# Substitutions in a minibinder against ADP-ribose pyrophosphatase

Our target was ADP-ribose pyrophosphatase from Methanomicrobia.

Target sequence: MNINGENSIQSAYGRRRGTAIINTEKGIIVVAERNSKFLLPGGGTRPHEMQIESAIREVKEELGVYPVEVKFLFRYMAAKVFFMKVVGTPIPHNEISRIGYYNPSCNLEVSNNTKKILDIYYGSYMAP

Starting minibinder: MKKVRLKIERVKTENGEVWELEATVEEGEKKVEVEAHLVNLSGDGEFALSITPPKSEPKSFKVKKKKVKKLLKKLKKLIKKLEK

Modelled complex:
Amino acid sequence: MNINGENSIQSAYGRRRGTAIINTEKGIIVVAERNSKFLLPGGGTRPHEMQIESAIREVKEELGVYPVEVKFLFRYMAAKVFFMKVVGTPIPHNEISRIGYYNPSCNLEVSNNTKKILDIYYGSYMAP
Amino acid sequence: MKKVRLKIERVKTENGEVWELEATVEEGEKKVEVEAHLVNLSGDGEFALSITPPKSEPKSFKVKKKKVKKLLKKLKKLIKKLEK
Repeated sequence: MNINGENSIQSAYGRRRGTAIINTEKGIIVVAERNSKFLLPGGGTRPHEMQIESAIREVKEELGVYPVEVKFLFRYMAAKVFFMKVVGTPIPHNEISRIGYYNPSCNLEVSNNTKKILDIYYGSYMAP
Repeated sequence: MKKVRLKIERVKTENGEVWELEATVEEGEKKVEVEAHLVNLSGDGEFALSITPPKSEPKSFKVKKKKVKKLLKKLKKLIKKLEK
């Protein structure tokens, strides 16, 4: 819970997080560090940064792409999940060594929390 | 009896200008939260307003920068009327 109960890093995953769903023709972009399970792009907020801003920043930093449309979808634990459209070709940057494209039939290993976020997205926001 | 709350936060950085609005409407045991964002990533004269109802796709609208403060005033008045 909260000792100081604010913007702190005490939240789930250690800090408040902005997380991006970037849906392309190949699938939803997921990223991984070397030898790690795939995650959705994103990261914790900096001081005085909103989660929408951390999501935008992390997408630029991790993938080298530029968000042109950003919309809030839902909260998951301490994370806010944003739908994004981007311009540019995704290329792994910084600590990211692999990019994957997720769909419900793929065999990519995603983290538990990423899987739950994606299940919510497909269950609530992807009409059949 | 309805209880309505509106929280507004604004941040401007080199990555863009963002307003975050969160409206909560409570009536009895029912609680509805609506989150909206005004986003200007390009620095031009327009914001994209995105309104996200619970479990629904966000709706987007273009809003001219000069109209943002007026829009926020109208929203505050509407929220107060809903409380009645």

Structures and outcomes alike came from computer prediction, not from an assay.

## p.Val11Ala + p.Glu35Asp

Together, p.Val11Ala + p.Glu35Asp were predicted to make the starting binder more potent, and this design became the running best. The binder's shorter Asp35 kept salt bridges to target Arg75 and Lys80, while Ala11 gave up target Met50. Perhaps the smaller side chains let these strands settle closer, since binder Glu20 gained hydrogen bonds to the target's backbone.

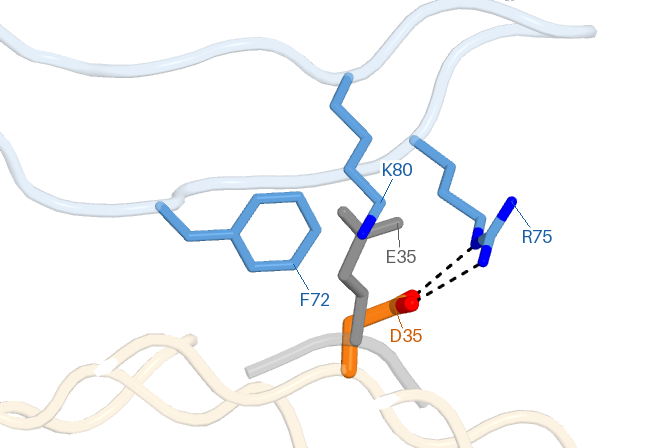
Here is p.Glu35Asp, old side chain gray and new orange, with target Phe72, Arg75 and Lys80 in blue. The close-ups each come from a single predicted structure, whose polar contacts are dashed; only those that persist from model to model count as bonds in the text.

## p.Leu6Ser + p.Thr52Leu

The binder was next changed by p.Leu6Ser + p.Thr52Leu, and a large predicted impairment followed. On its fourth strand, Thr52 had hydrogen-bonded to the backbone of target Leu73. Leucine, lacking a hydroxyl, only rested against target Phe72. Binder position 6 made no steady target contact, though serine could have affected the fold.

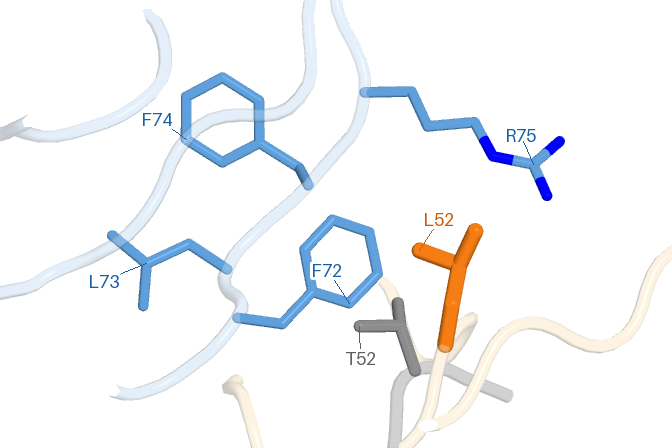
The p.Thr52Leu site with target Phe72, Leu73, Phe74 and Arg75.

## p.His37Tyr

Consider p.His37Tyr, on the third strand: predicted affinity was raised, and the substitution was carried forward. Like histidine, tyrosine lay against target Ile52, Phe72 and Phe82 and hydrogen-bonded to Lys80. Its larger ring may have suited that hydrophobic patch better. Elsewhere, binder Asn15 regained a hydrogen bond to target Lys60, while binder Glu20 lost its bonds to the target's backbone.

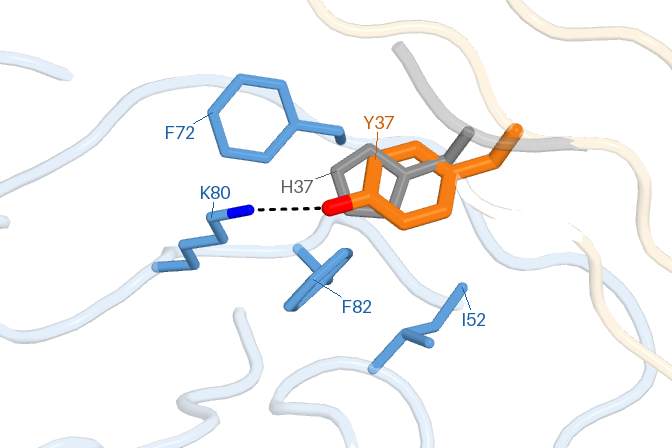
The p.His37Tyr site among target Ile52, Phe72, Lys80 and Phe82.

## p.Glu20His + p.Glu33Tyr + p.Val39Phe + p.Thr52Tyr

Carrying p.Glu20His + p.Glu33Tyr + p.Val39Phe + p.Thr52Tyr, the binder was expected to attach far less firmly. It could not be placed reliably, so we had only the old contacts to reason from. Rings had replaced Thr52 and two acids that paired with target Lys80 and Arg75, making lost charge and crowding both plausible.

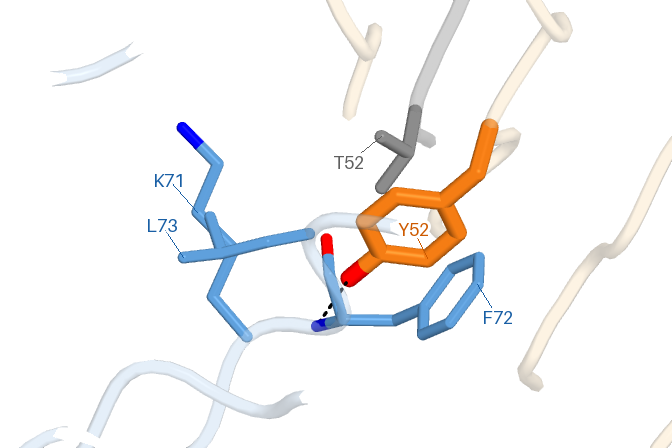
The p.Thr52Tyr site with target Lys71, Phe72 and Leu73.

## p.Asn15Asp + p.Val18Tyr + p.Thr52Val + p.Glu57Ile

Next came p.Asn15Asp + p.Val18Tyr + p.Thr52Val + p.Glu57Ile, and computed affinity worsened sharply. Binder Asp15 formed a salt bridge with target Lys60, and Tyr18 spread along the target's helix. But valine, shaped like threonine without the hydroxyl, lost the hydrogen bond to the backbone of target Phe72. That loss, or the removal of binder Glu57, may have outweighed the gains.

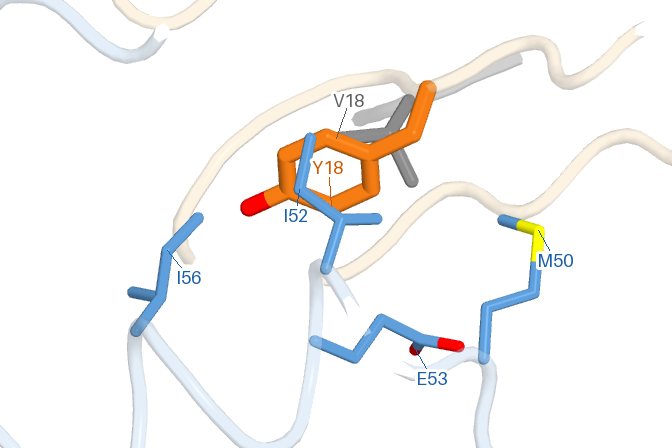
A view of p.Val18Tyr with target Met50, Ile52, Glu53 and Ile56.

## p.Glu33Phe + p.Pro58Asn

Under p.Glu33Phe + p.Pro58Asn, predicted affinity went down. Binder Phe33 still leaned on target Arg75 but could not form the salt bridge. In the binder's loop, Asn58 left target Lys71 and hydrogen-bonded to the backbone of Phe72, apparently too little compensation.

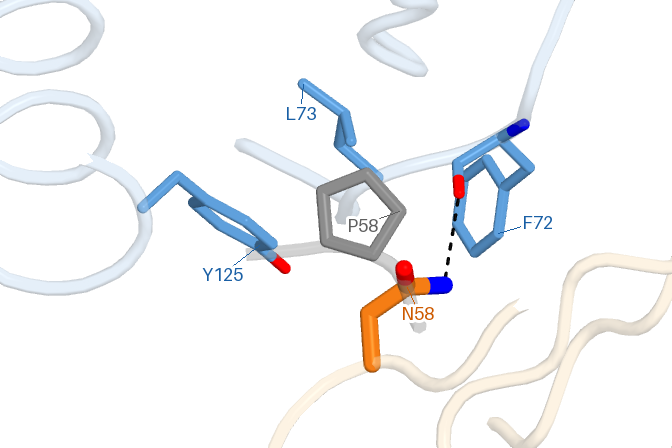
The p.Pro58Asn site with target Phe72, Leu73 and Tyr125.

## p.Glu57Met

Alone, p.Glu57Met was predicted to render the binder far less potent than the running best. This loop glutamate had only grazed target Tyr125, and methionine found no steady partner. The contacts did not explain so large a drop.

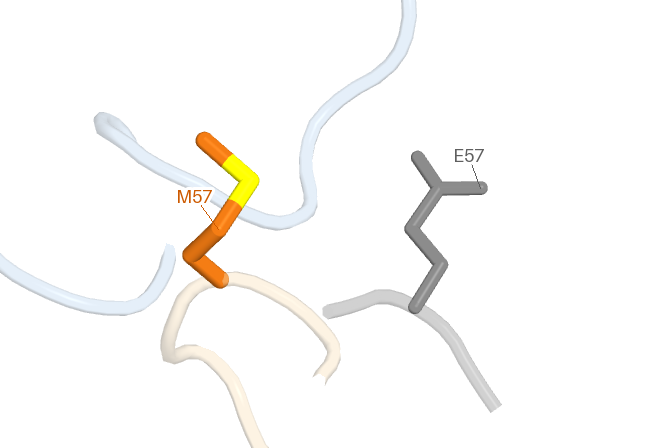
The p.Glu57Met site, with no target residue near enough to draw.

## p.Glu20Asp + p.Thr52Pro

The binder then received p.Glu20Asp + p.Thr52Pro, and modelled binding was severely impaired. Its Asp20 kept the salt bridge to target Lys80 but no longer reached Met50. Binder Pro52 lost both the contact with target Leu73 and the hydrogen bond to Phe72. Proline also lacks a backbone NH, so it may have disturbed the strand.

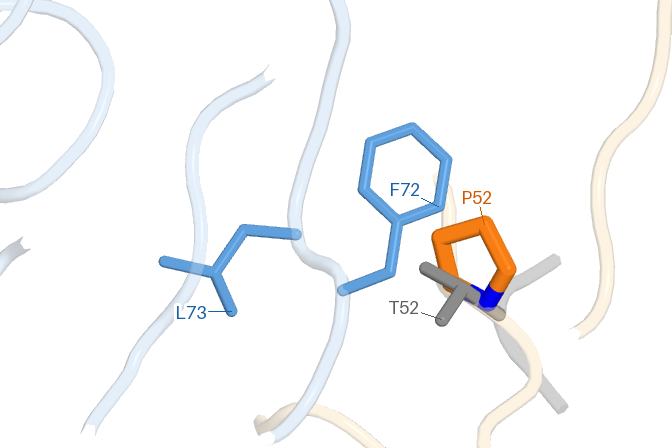
A view of p.Thr52Pro with target Phe72 and Leu73.

## p.Thr52Ile

Now take p.Thr52Ile, which greatly lowered predicted affinity. Isoleucine touched target Phe72 and Phe74, but the backbone hydrogen bond vanished and the binder shifted. Because this substitution came alone, it was the clearest evidence that hydrophobic contact could not stand in for threonine's small, polar side chain.

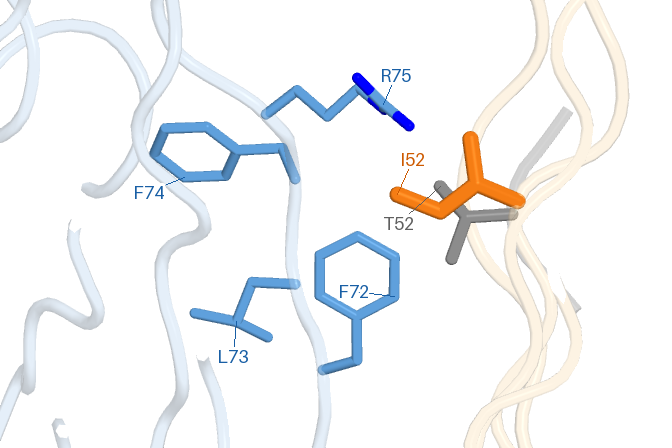
The p.Thr52Ile site with target Phe72, Leu73, Phe74 and Arg75.

## p.Val18Gln + p.Val39Ala

With p.Val18Gln + p.Val39Ala, the binder was expected to hold on much more weakly. No trustworthy arrangement of the complex emerged. Binder Val18 had rested on target Ile52, and Val39 had brushed target Ile52 and Val70. Making one polar and the other smaller probably thinned the hydrophobic cover there.

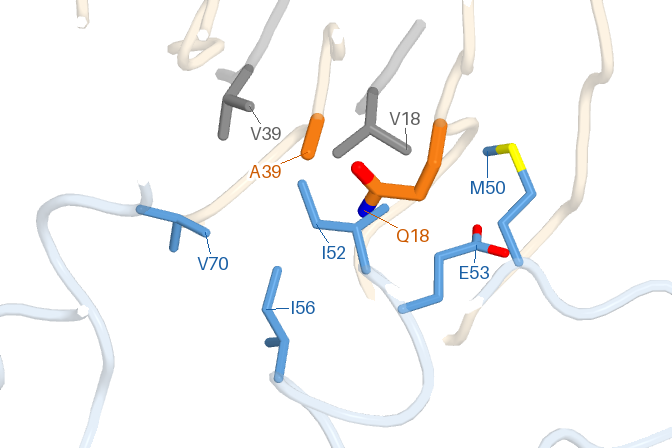
The p.Val18Gln + p.Val39Ala sites with target Ile52, Ile56 and Val70.

## p.Ser56Met

Then came p.Ser56Met, and predicted affinity was roughly maintained, leaving the running best unchanged. Serine and methionine both merely skimmed target Tyr125, so the longer loop side chain seemed to find little to grip.

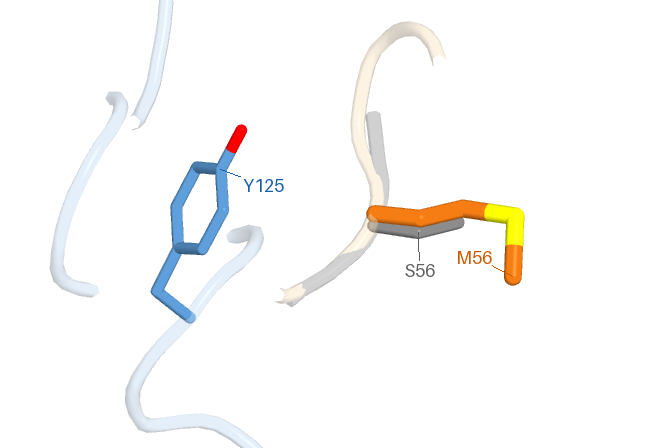
A view of p.Ser56Met with target Tyr125.

## p.Ser56Lys + p.Pro58Val

Under p.Ser56Lys + p.Pro58Val, computed affinity fell steeply. Binder Val58 kept target Leu73 but lost Lys71, and binder Lys56 hardly reached the target. Elsewhere, binder Thr52 lost its hydrogen bond, and binder Lys7 approached the like-charged target Arg16. Without rigid proline, the loop may have seated differently.

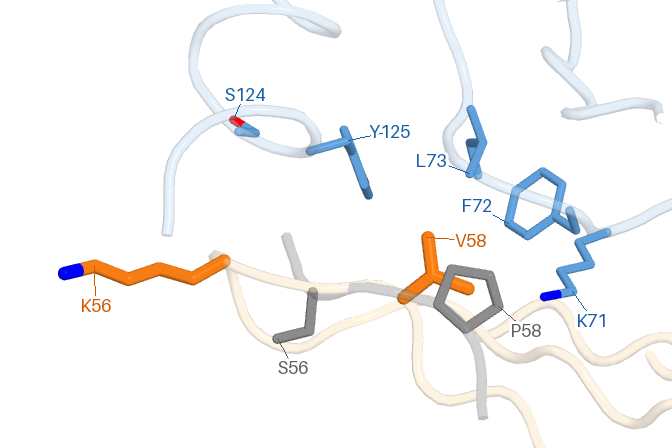
The p.Ser56Lys + p.Pro58Val sites with target Lys71, Leu73, Ser124 and Tyr125.

## p.Asn15Glu + p.Val18Asn + p.Glu20Asp + p.Tyr37Met

The set p.Asn15Glu + p.Val18Asn + p.Glu20Asp + p.Tyr37Met was predicted to leave the binder far less potent. Its position on the target became uncertain. Binder Val18 and Tyr37 had both covered target Ile52, so weaker hydrophobic packing was plausible, though no single substitution could be blamed.

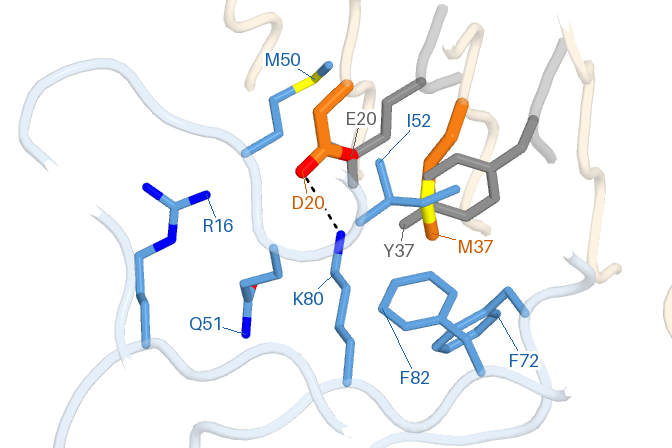
The p.Glu20Asp + p.Tyr37Met sites with target Met50, Ile52, Phe72, Lys80 and Phe82.

## p.Tyr37Ser + p.Ser50Ala

The binder was altered by p.Tyr37Ser + p.Ser50Ala, and a large predicted loss of binding followed. Again there was no dependable placement. Serine was presumably too small to fill tyrosine's space against target Ile52, Phe72 and Phe82, although losing the hydroxyl of binder Ser50, near target Lys71, could also have mattered.

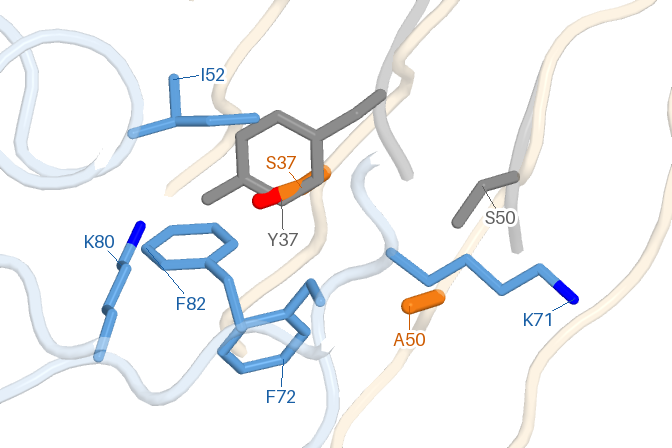
The p.Tyr37Ser + p.Ser50Ala sites with target Ile52, Lys71, Phe72 and Phe82.

## p.Glu9Gln + p.Asp35Trp + p.Ala48Thr + p.Lys55Gly

Consider p.Glu9Gln + p.Asp35Trp + p.Ala48Thr + p.Lys55Gly: predicted affinity rose, and all four entered the running best. Binder Trp35 lay against target Phe72 and Lys80, while salt bridges to target Arg75 and Lys80 disappeared from binder positions 35 and 22. The broad indole ring may have repaid those losses. The other three sites kept much the same contacts, but no design isolated tryptophan's share.

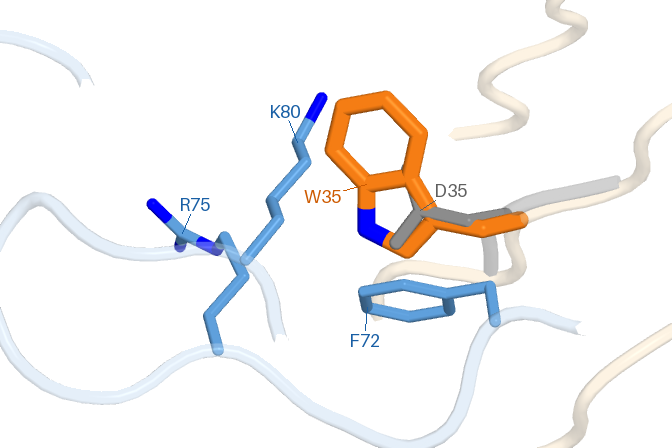
The p.Asp35Trp site with target Phe72, Arg75 and Lys80.

## p.Glu57Met, revisited

Carrying p.Glu57Met, the updated binder was expected to attach about as firmly as the running best, and the substitution was not kept. This time methionine reached target Leu73 and Tyr125. That packing may have offset whatever cost it carried earlier, a reminder that a substitution's effect can depend on its background.

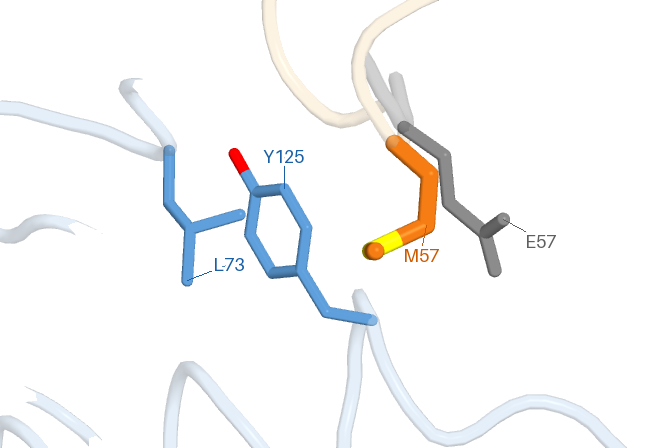
A view of p.Glu57Met with target Leu73 and Tyr125.

## p.Ala11Val + p.Thr13Ile + p.Asn15Glu + p.Leu41Met

Next were p.Ala11Val + p.Thr13Ile + p.Asn15Glu + p.Leu41Met, and modelled affinity worsened. The larger side chains all gained contact: binder Glu15, for example, formed a salt bridge with target Lys60, and Met41 reached target Ile56 and Val70. Yet binder Thr52 lost its hydrogen bond and its hold on target Leu73, suggesting that bulk in one region had unsettled another.

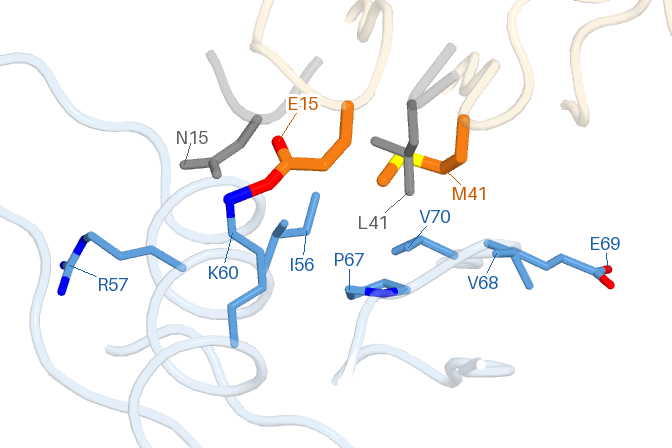
The p.Asn15Glu + p.Leu41Met sites with target Ile56, Lys60, Pro67, Val68 and Val70.

## p.Arg10Glu + p.Thr13Val + p.Tyr37Arg + p.Pro58Leu

Under p.Arg10Glu + p.Thr13Val + p.Tyr37Arg + p.Pro58Leu, predicted affinity dropped a long way. The complex was too uncertain to read. Binder Arg37 would have brought positive charge into a hydrophobic patch beside target Lys80, and losing binder Pro58 may have added to the cost.

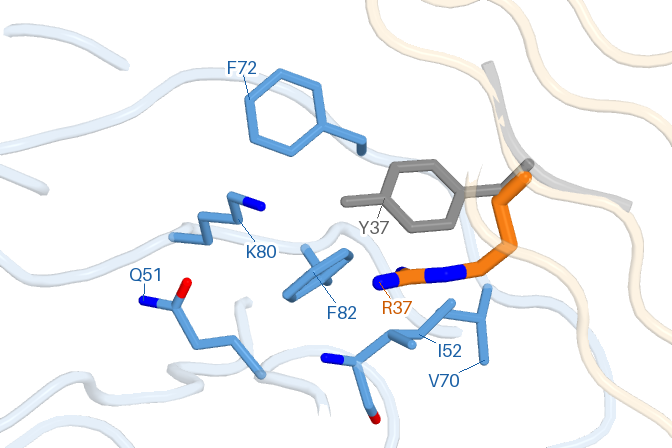
The p.Tyr37Arg site with target Ile52, Phe72, Lys80 and Phe82.

## The substitutions carried forward

The overall best design combined p.Glu9Gln + p.Val11Ala + p.Glu35Trp + p.His37Tyr + p.Ala48Thr + p.Lys55Gly. It was predicted to bind far better than the start, through a confidently modelled interface.

Final sequence: MKKVRLKIQRAKTENGEVWELEATVEEGEKKVEVWAYLVNLSGDGEFTLSITPPGSEPKSFKVKKKKVKKLLKKLKKLIKKLEK

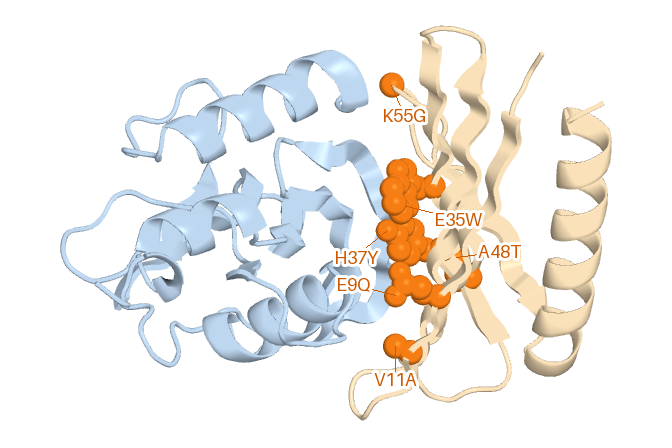
The whole final complex, target pale blue and binder pale orange, with side chains that differ from the start as orange spheres.

So what did this target want? The predictions favored tyrosine at binder position 37, against target Ile52, Phe72 and Phe82, with hydrophobic Val18 also covering that isoleucine. They favored threonine at binder position 52, hydrogen-bonding to the target's backbone around Phe72 and Leu73. Every design that replaced Tyr37 or Thr52 fared far worse, though usually with other substitutions present.

Around these, the favored binder had Trp35 against target Phe72 and Lys80, and Pro58 against target Lys71 and Leu73. It kept two acids, Glu20 and Glu33, facing target Lys80 and Arg75, while an acid at position 35 proved dispensable. Support for these choices, and for small Ala11, came only from combined substitutions.

The predictions argued against small or charged side chains at binder position 37, hydrophobic or bulky ones at 52, and extra contacts elsewhere that came at the expense of Thr52's hydrogen bond.